The target is an SRPBCC family protein from Chloroflexota.

Target sequence: MIKVESSVTIKAPVDTVFAFIDDPDNSPKWQSGVDSLEHDGSMQIGSQYTEVRKFMGREMRTTLEITHYEANKLWGAKTLSGPVPYQVMVTFEAVEGGTKMTTTVEAEPGGFFKLAEGAVRKQLESGLKEDNQTLKNMLEAQ

Starting minibinder: SEEKLKEIREHAKSVALKMEETGSTDAAVEFFKSYSSEELVDWAESDPQAQFFALLAQRIVRREQ

Backbone model:
């Protein structure tokens, strides 16, 4: 099992940051690994959505279920299908100067990748940090 | 071909181990240069581990551009 965690402080109110994250149409705008997101408009515990990632023009799909939802505080989801099982938890905290958003991902790549867990962890963490910086840049530019 | 898929799978495993041993991602970049897009797609679609690694490695390559 691989666990990564990253935080970012964004100079915007908590409700602004949470609302942006909670809107599934925004996911591809800041998560460089997500090309599109399919959903039915329902974002509550039990709602399902599908992240579509492209690899050389072919679709790779991960379906998730929302498991935690507290407006302006907590958002969480787990995979139902896809290349690797994982869960994500996002917390939002009002701090001096804005919002501290903390993302924790727990993944089970399994198989051969048990022999390369450190490398996988490092790359997942790097991706999370990159996406957090993109999000920060977008929200702070308005 | 099945022989090409086996080759790519073994190469991908070697890349993952090299990243673990050295901390360098150079082998992932060279891996993508070694095969055509069609070959990489066939490999990525062949099983979930290939799919996961394909997406991980793609992100590494895009970062290093």

The structures are predictions, and every outcome comes from comparing modelled interfaces, with nothing measured.

Q: What do F32R and Q58K do to the starting binder?

A: Predicted affinity is far lower, and the model cannot place the binder reliably. In the starting design, F32 on helix 2 rests against the target's F55 and M56, while Q58 on helix 4 touches that same F55 and hydrogen-bonds to the target's K54 backbone. Both mutations bring positive charge to a largely nonpolar patch, which may explain the result.

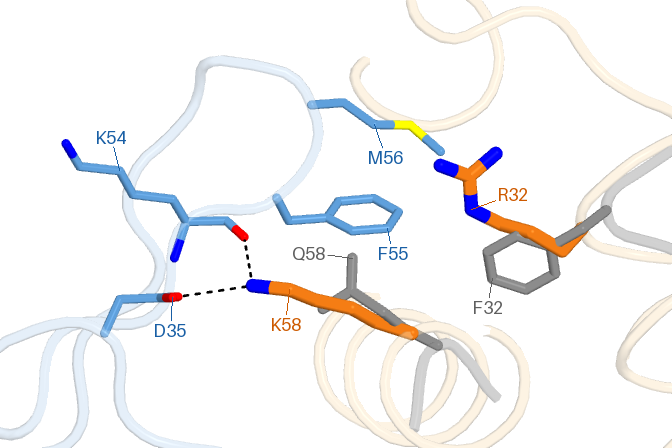
Q58K and F32R near the target's K54, F55 and M56, with old side chains gray, new ones orange and target residues blue. Throughout, dashed lines are the polar contacts of just the one model drawn; the text counts only contacts that most of the models share.

Q: How does the starting binder fare with A54V and R59Q, both on helix 4?

A: It is more likely to bind, by the model, and this design becomes the running best. V54 meets the target's F55 as alanine did, with more nonpolar surface to offer the ring. Q59 keeps a hydrogen bond to the target's S32 but gives up arginine's contacts with G127 and salt bridges to E130 and D131. Elsewhere, the binder's R9 and F53 gain contact with the target's F112, while A16, L17 and F32 each lose a contact. Snugger packing may outweigh the lost salt bridges, but neither mutation is tested alone.

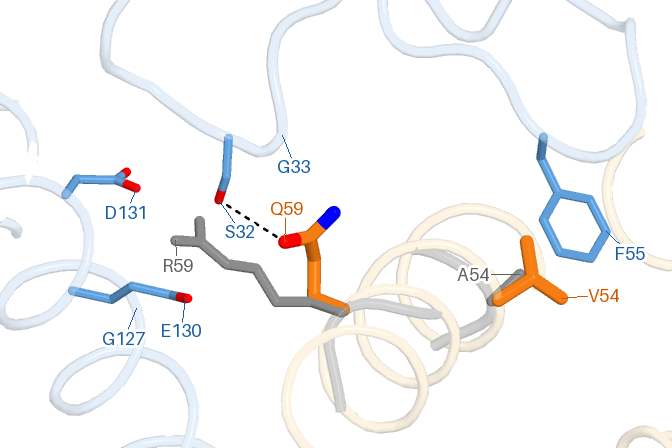
R59Q and A54V with the target's S32, F55, G127, E130 and D131.

Q: What happens when E20V and L55Y are added to the running best?

A: The calculation strongly disfavors the pair and finds no dependable binding arrangement. E20, on helix 1, lies against the target's A116 and hydrogen-bonds to the backbone of G118 and A119, which a valine side chain cannot do. The binder's L55, on helix 4, sits against the target's R53 and M60, where tyrosine may be too bulky.

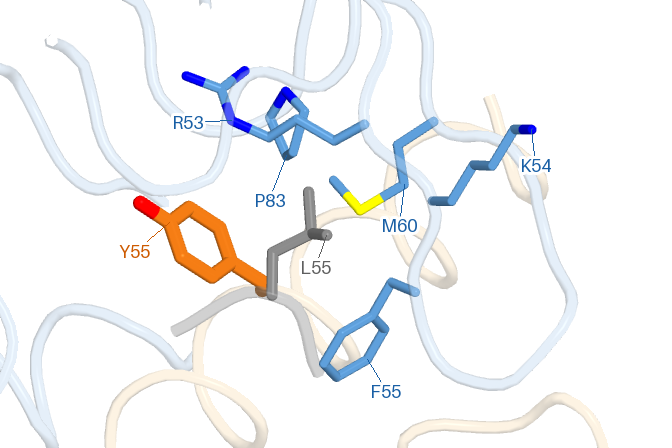
L55Y beside the target's R53, F55 and M60.

Q: What is the effect of K13W and P48M?

A: Predicted affinity is lower. On helix 1, W13 touches the target's F112 just as lysine did. At the start of helix 4, M48 keeps proline's contact with the target's P83 and also reaches G82. The contacts do not explain the decline, though they show that larger nonpolar side chains are no guarantee of improvement.

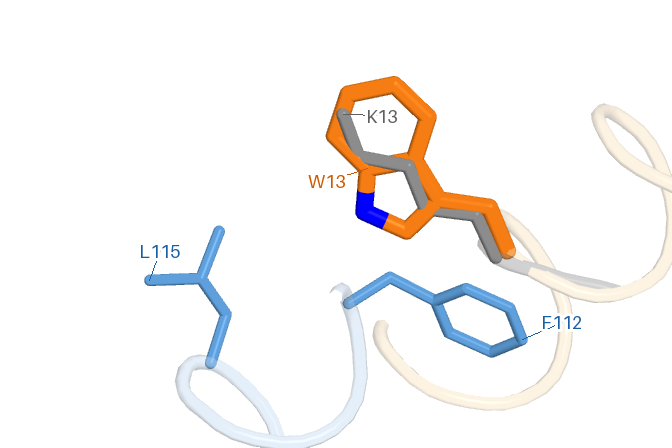
K13W beside the target's F112 and L115.

Q: How about L40F together with P48R?

A: By the model, this design is much less likely to bind, and its position on the target is uncertain. L40 on helix 3 nestles against the target's F55 and M56, where a rigid ring might not fit. P48R also puts a long, charged side chain where a compact one met the target's P83.

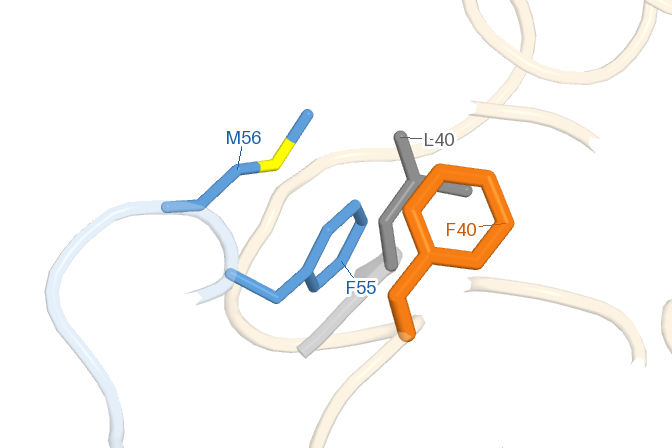
L40F next to the target's F55 and M56.

Q: What follows from F32S and Q49N?

A: Predicted affinity falls sharply, with no trustworthy complex to inspect. Serine removes the ring that the binder's F32 lays against the target's F55, so, like arginine earlier, it may leave that residue poorly covered. Q49, on helix 4, touches the target's G111 and F113 in the running best, and the shorter asparagine may not reach them.

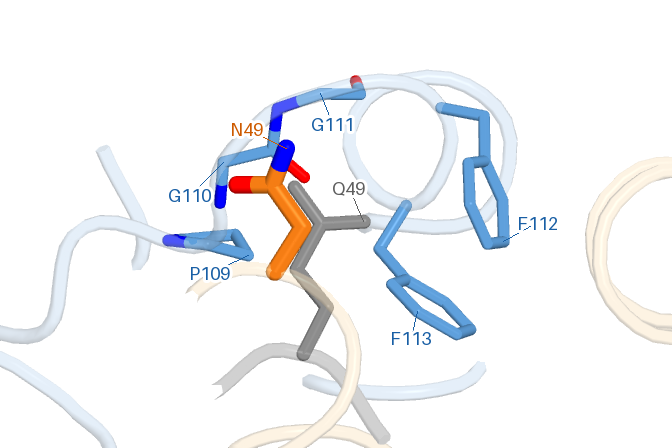
Q49N alongside the target's residues P109 to F113.

Q: And if the mutations are R9I and E45Y?

A: The design is heavily disfavored by the calculation, which cannot settle on how it docks. R9 on helix 1 leans on the target's F112, and E45 on helix 3 forms a salt bridge with the target's R58. Tyrosine cannot supply that negative charge, and isoleucine has less reach than arginine, so either could be responsible.

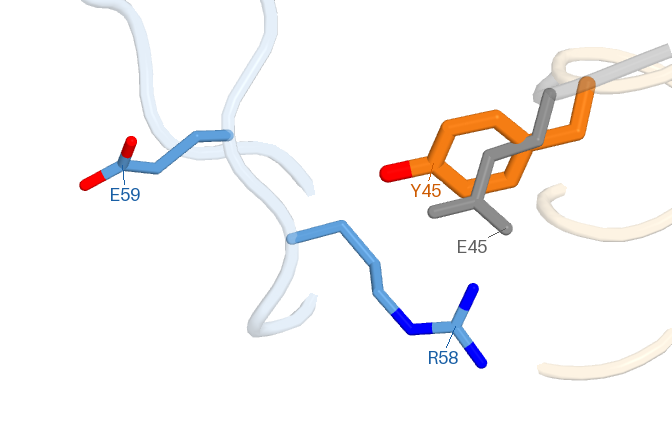
E45Y near the target's R58 and E59.

Q: What comes of pairing E20R with E45M?

A: Predicted affinity is much lower. R20 touches the target's L115 but loses glutamate's contact with A116 and its hydrogen bonds to the G118 and A119 backbone. M45 still lies against the target's R58, without the salt bridge. A few contacts come and go elsewhere, but the likeliest cost is the loss of two acidic anchors.

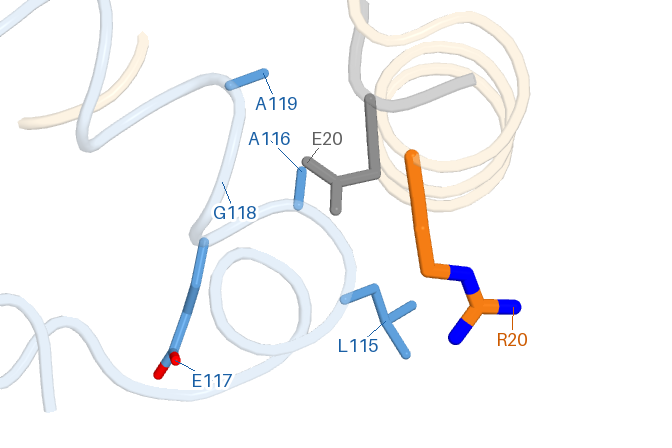
E20R beside the target's residues L115 to A119.

Q: How do A16I and E20M, both on helix 1, turn out?

A: They make the design far less likely to bind, by the model, and no reliable placement emerges. The binder's A16 sits close against the target's F112, where isoleucine may crowd the ring. Methionine at position 20 lacks the carboxylate that suits backbone NH groups near the start of a target helix.

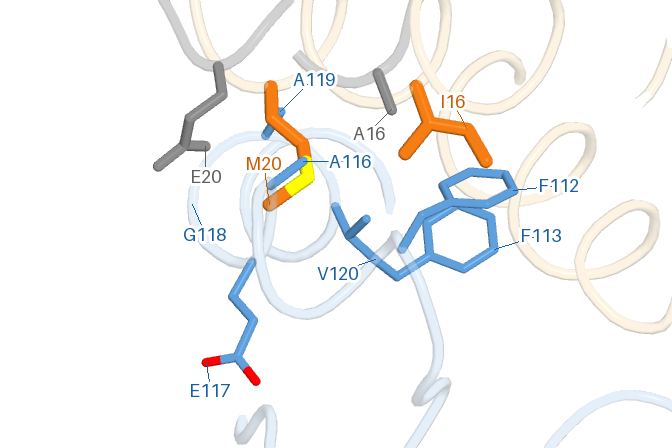
E20M and A16I, laid onto the earlier design's pose, with the target's F112, F113 and A116 to V120.

Q: What does the model make of L17N and V54N?

A: Predicted affinity drops steeply, and the modelled complex is too uncertain to read. The binder's L17 on helix 1 meets the target's L115, and V54 meets the target's F55. Asparagine puts a polar amide into both nonpolar contacts and is also a weaker helix former than leucine, so packing and folding could both suffer.

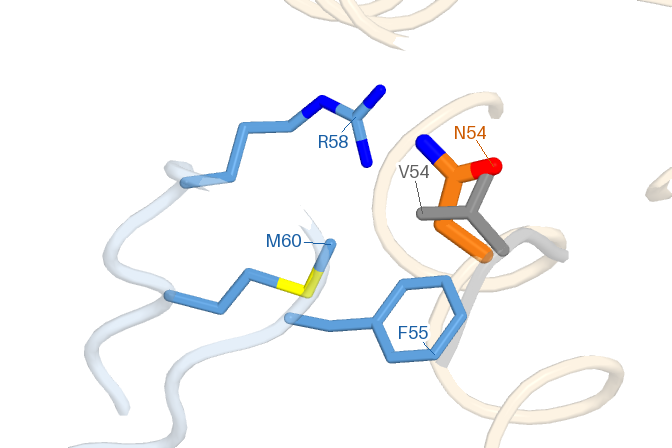
V54N with the target's F55, R58 and M60.

Q: Where do E20D and L55I leave the design?

A: It is strongly disfavored by the calculation, although both residues keep their partners. D20 still touches the target's A116 and bonds to the G118 and A119 backbone, and I55 still meets the target's R53 and M60. Elsewhere, the binder's R9 loses the target's F112 and Q59 loses S32, while L56 gains Q123 and R63 gains a salt bridge to E130. These shifts do not clearly account for so large a drop.

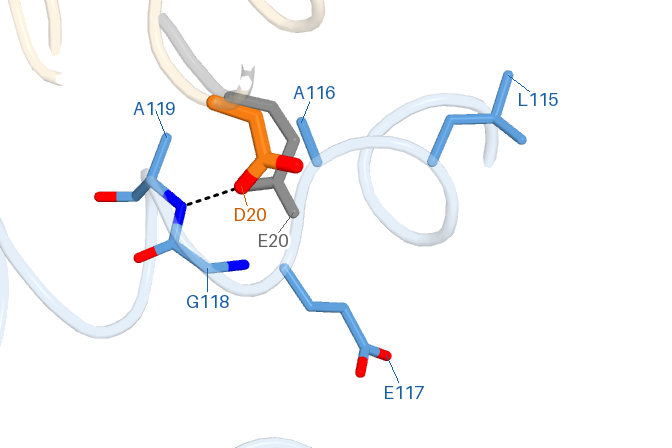
E20D beside the target's residues L115 to A119.

Q: What about L55I combined with A12S?

A: By the model, binding is much less likely, and the binder has no well-defined position. A12 on helix 1 only grazes the target's F112, so serine removes little direct contact. Both designs containing L55I fare badly, suggesting that branching close to the backbone suits this helical position poorly, though the mutation is never isolated.

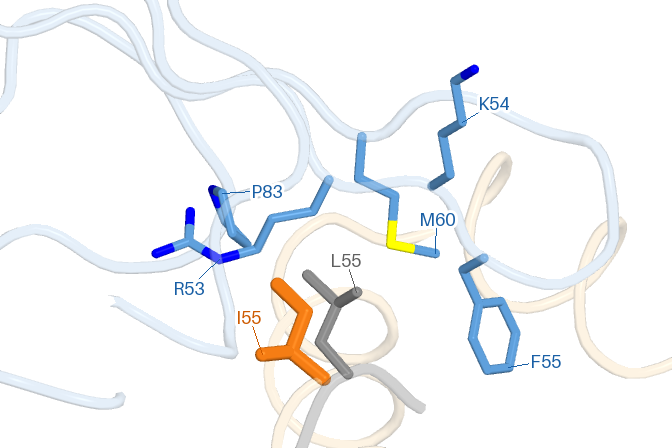
L55I with the target's R53, F55 and M60.

Q: What is the result of F52L and R63Y on helix 4?

A: Predicted affinity is far lower, and the model offers no convincing docking. The binder's F52 fills a nonpolar pocket formed by the target's V84, P109, F113 and V120, which leucine would probably underfill. R63 hydrogen-bonds to the target's Q123 and lies against E130, a setting where tyrosine would lack arginine's complementary charge.

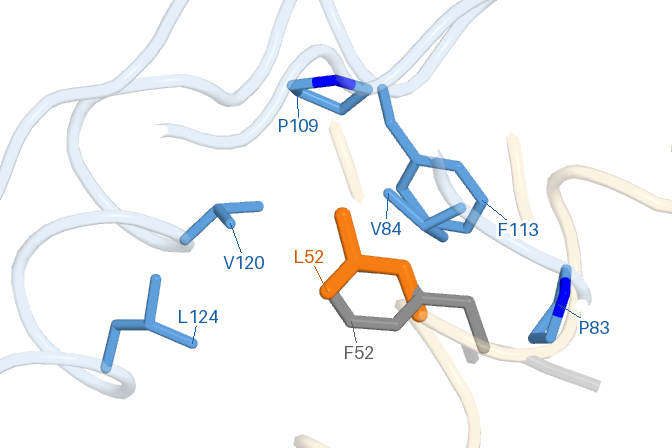
F52L among the target's V84, P109, F113 and V120.

Q: How do E38D and Q49E compare with the running best?

A: The calculation favors them, and this design becomes the running best, carrying A54V and R59Q along. Position 38, on helix 3, has no lasting target contact with either residue. E49 trades glutamine's contact with the target's G111 for one with F112, keeps F113, and hydrogen-bonds to the F112 backbone, a bond that Q49 made in the starting design but not after A54V and R59Q. The binder's A12 also settles against F112. A carboxylate is a good partner for backbone NH groups, making Q49E the more plausible cause, but an indirect effect of E38D remains possible.

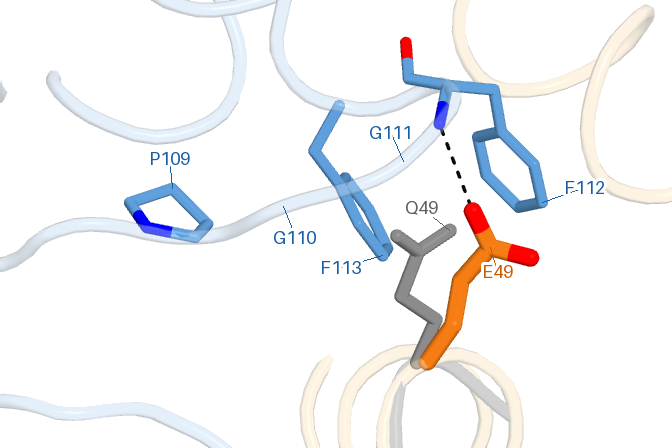
Q49E alongside the target's residues P109 to F113.

Q: What do V41L and P48A do on that background?

A: Predicted affinity is about the same, so the running best stays. L41 on helix 3 keeps valine's contacts with the target's M56 and R58 and adds F55, while the binder's V54 picks up the target's M60. A48 touches the target's P83 as proline did. The added contacts bring no net benefit, or the two mutations offset each other.

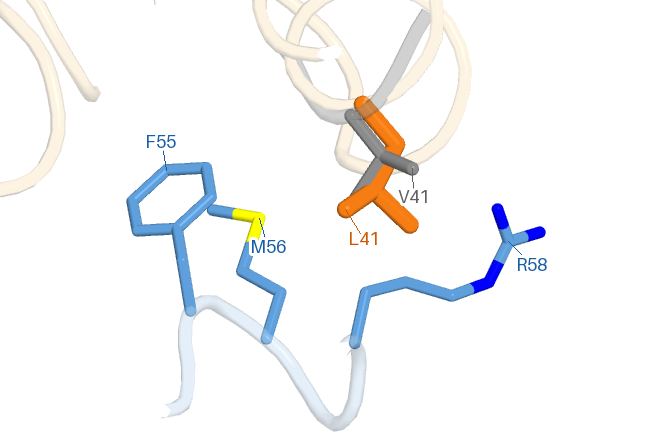
V41L with the target's F55, M56 and R58.

Q: How do T25M and F53M affect the running best?

A: The design is far less likely to bind, by the model, which cannot position it with any certainty. The binder's T25 on helix 2 only brushes the target's Q123, whereas F53 on helix 4 presses against the target's F112 and F113. Replacing a flat ring with flexible methionine may loosen this aromatic cluster, although T25M could contribute.

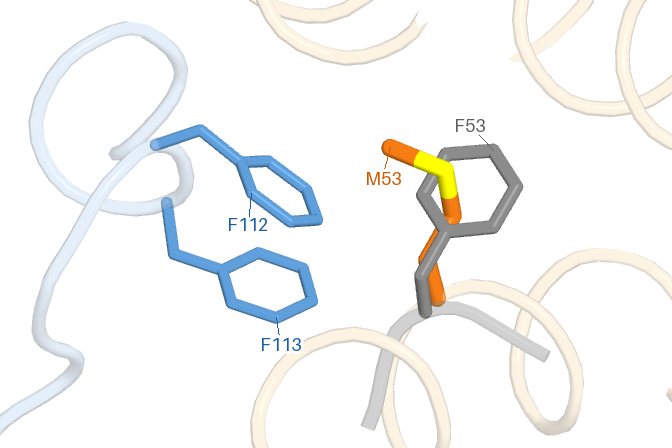
F53M beside the target's F112 and F113.

Q: Which design is best overall?

A: The one carrying E38D, Q49E, A54V and R59Q. It has a confidently modelled interface and higher predicted affinity than the starting binder.

Final sequence: SEEKLKEIREHAKSVALKMEETGSTDAAVEFFKSYSSDELVDWAESDPEAQFFVLLAQQIVRREQ

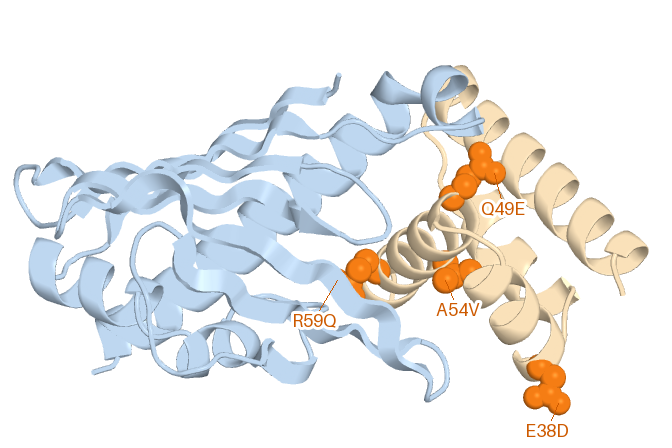
The whole final complex, with the target pale blue, the binder pale orange and side chains that differ from the start as orange spheres.

Q: What does this target want from a binder?

A: The predictions favor nonpolar cover for two patches, though paired mutations make each single preference an inference. Around the target's F55, M56 and M60, they favor the binder's aromatic F32, aliphatic L40, V54 and L55, and valine or leucine at 41. Around the target's F112, F113 and L115, they favor rings at binder positions 52 and 53, a small A16 and a nonpolar L17, with F52 also reaching the target's V84, P109 and V120.

The favored polar anchors are the binder's E20 and E49 for the target's backbone at G118, A119 and F112, and E45 for its R58. The binder's Q58, Q59 and R63 add hydrogen bonds to the target's K54 backbone, S32 and Q123, respectively. A compact proline or alanine appears to suit binder position 48.

The calculations argue against putting polar or charged groups into the nonpolar patches, removing the binder's rings or acidic anchors, and adding bulk simply to gain contact. Even conservative swaps deserve caution, since every design that replaces E20 or L55 has much lower predicted affinity.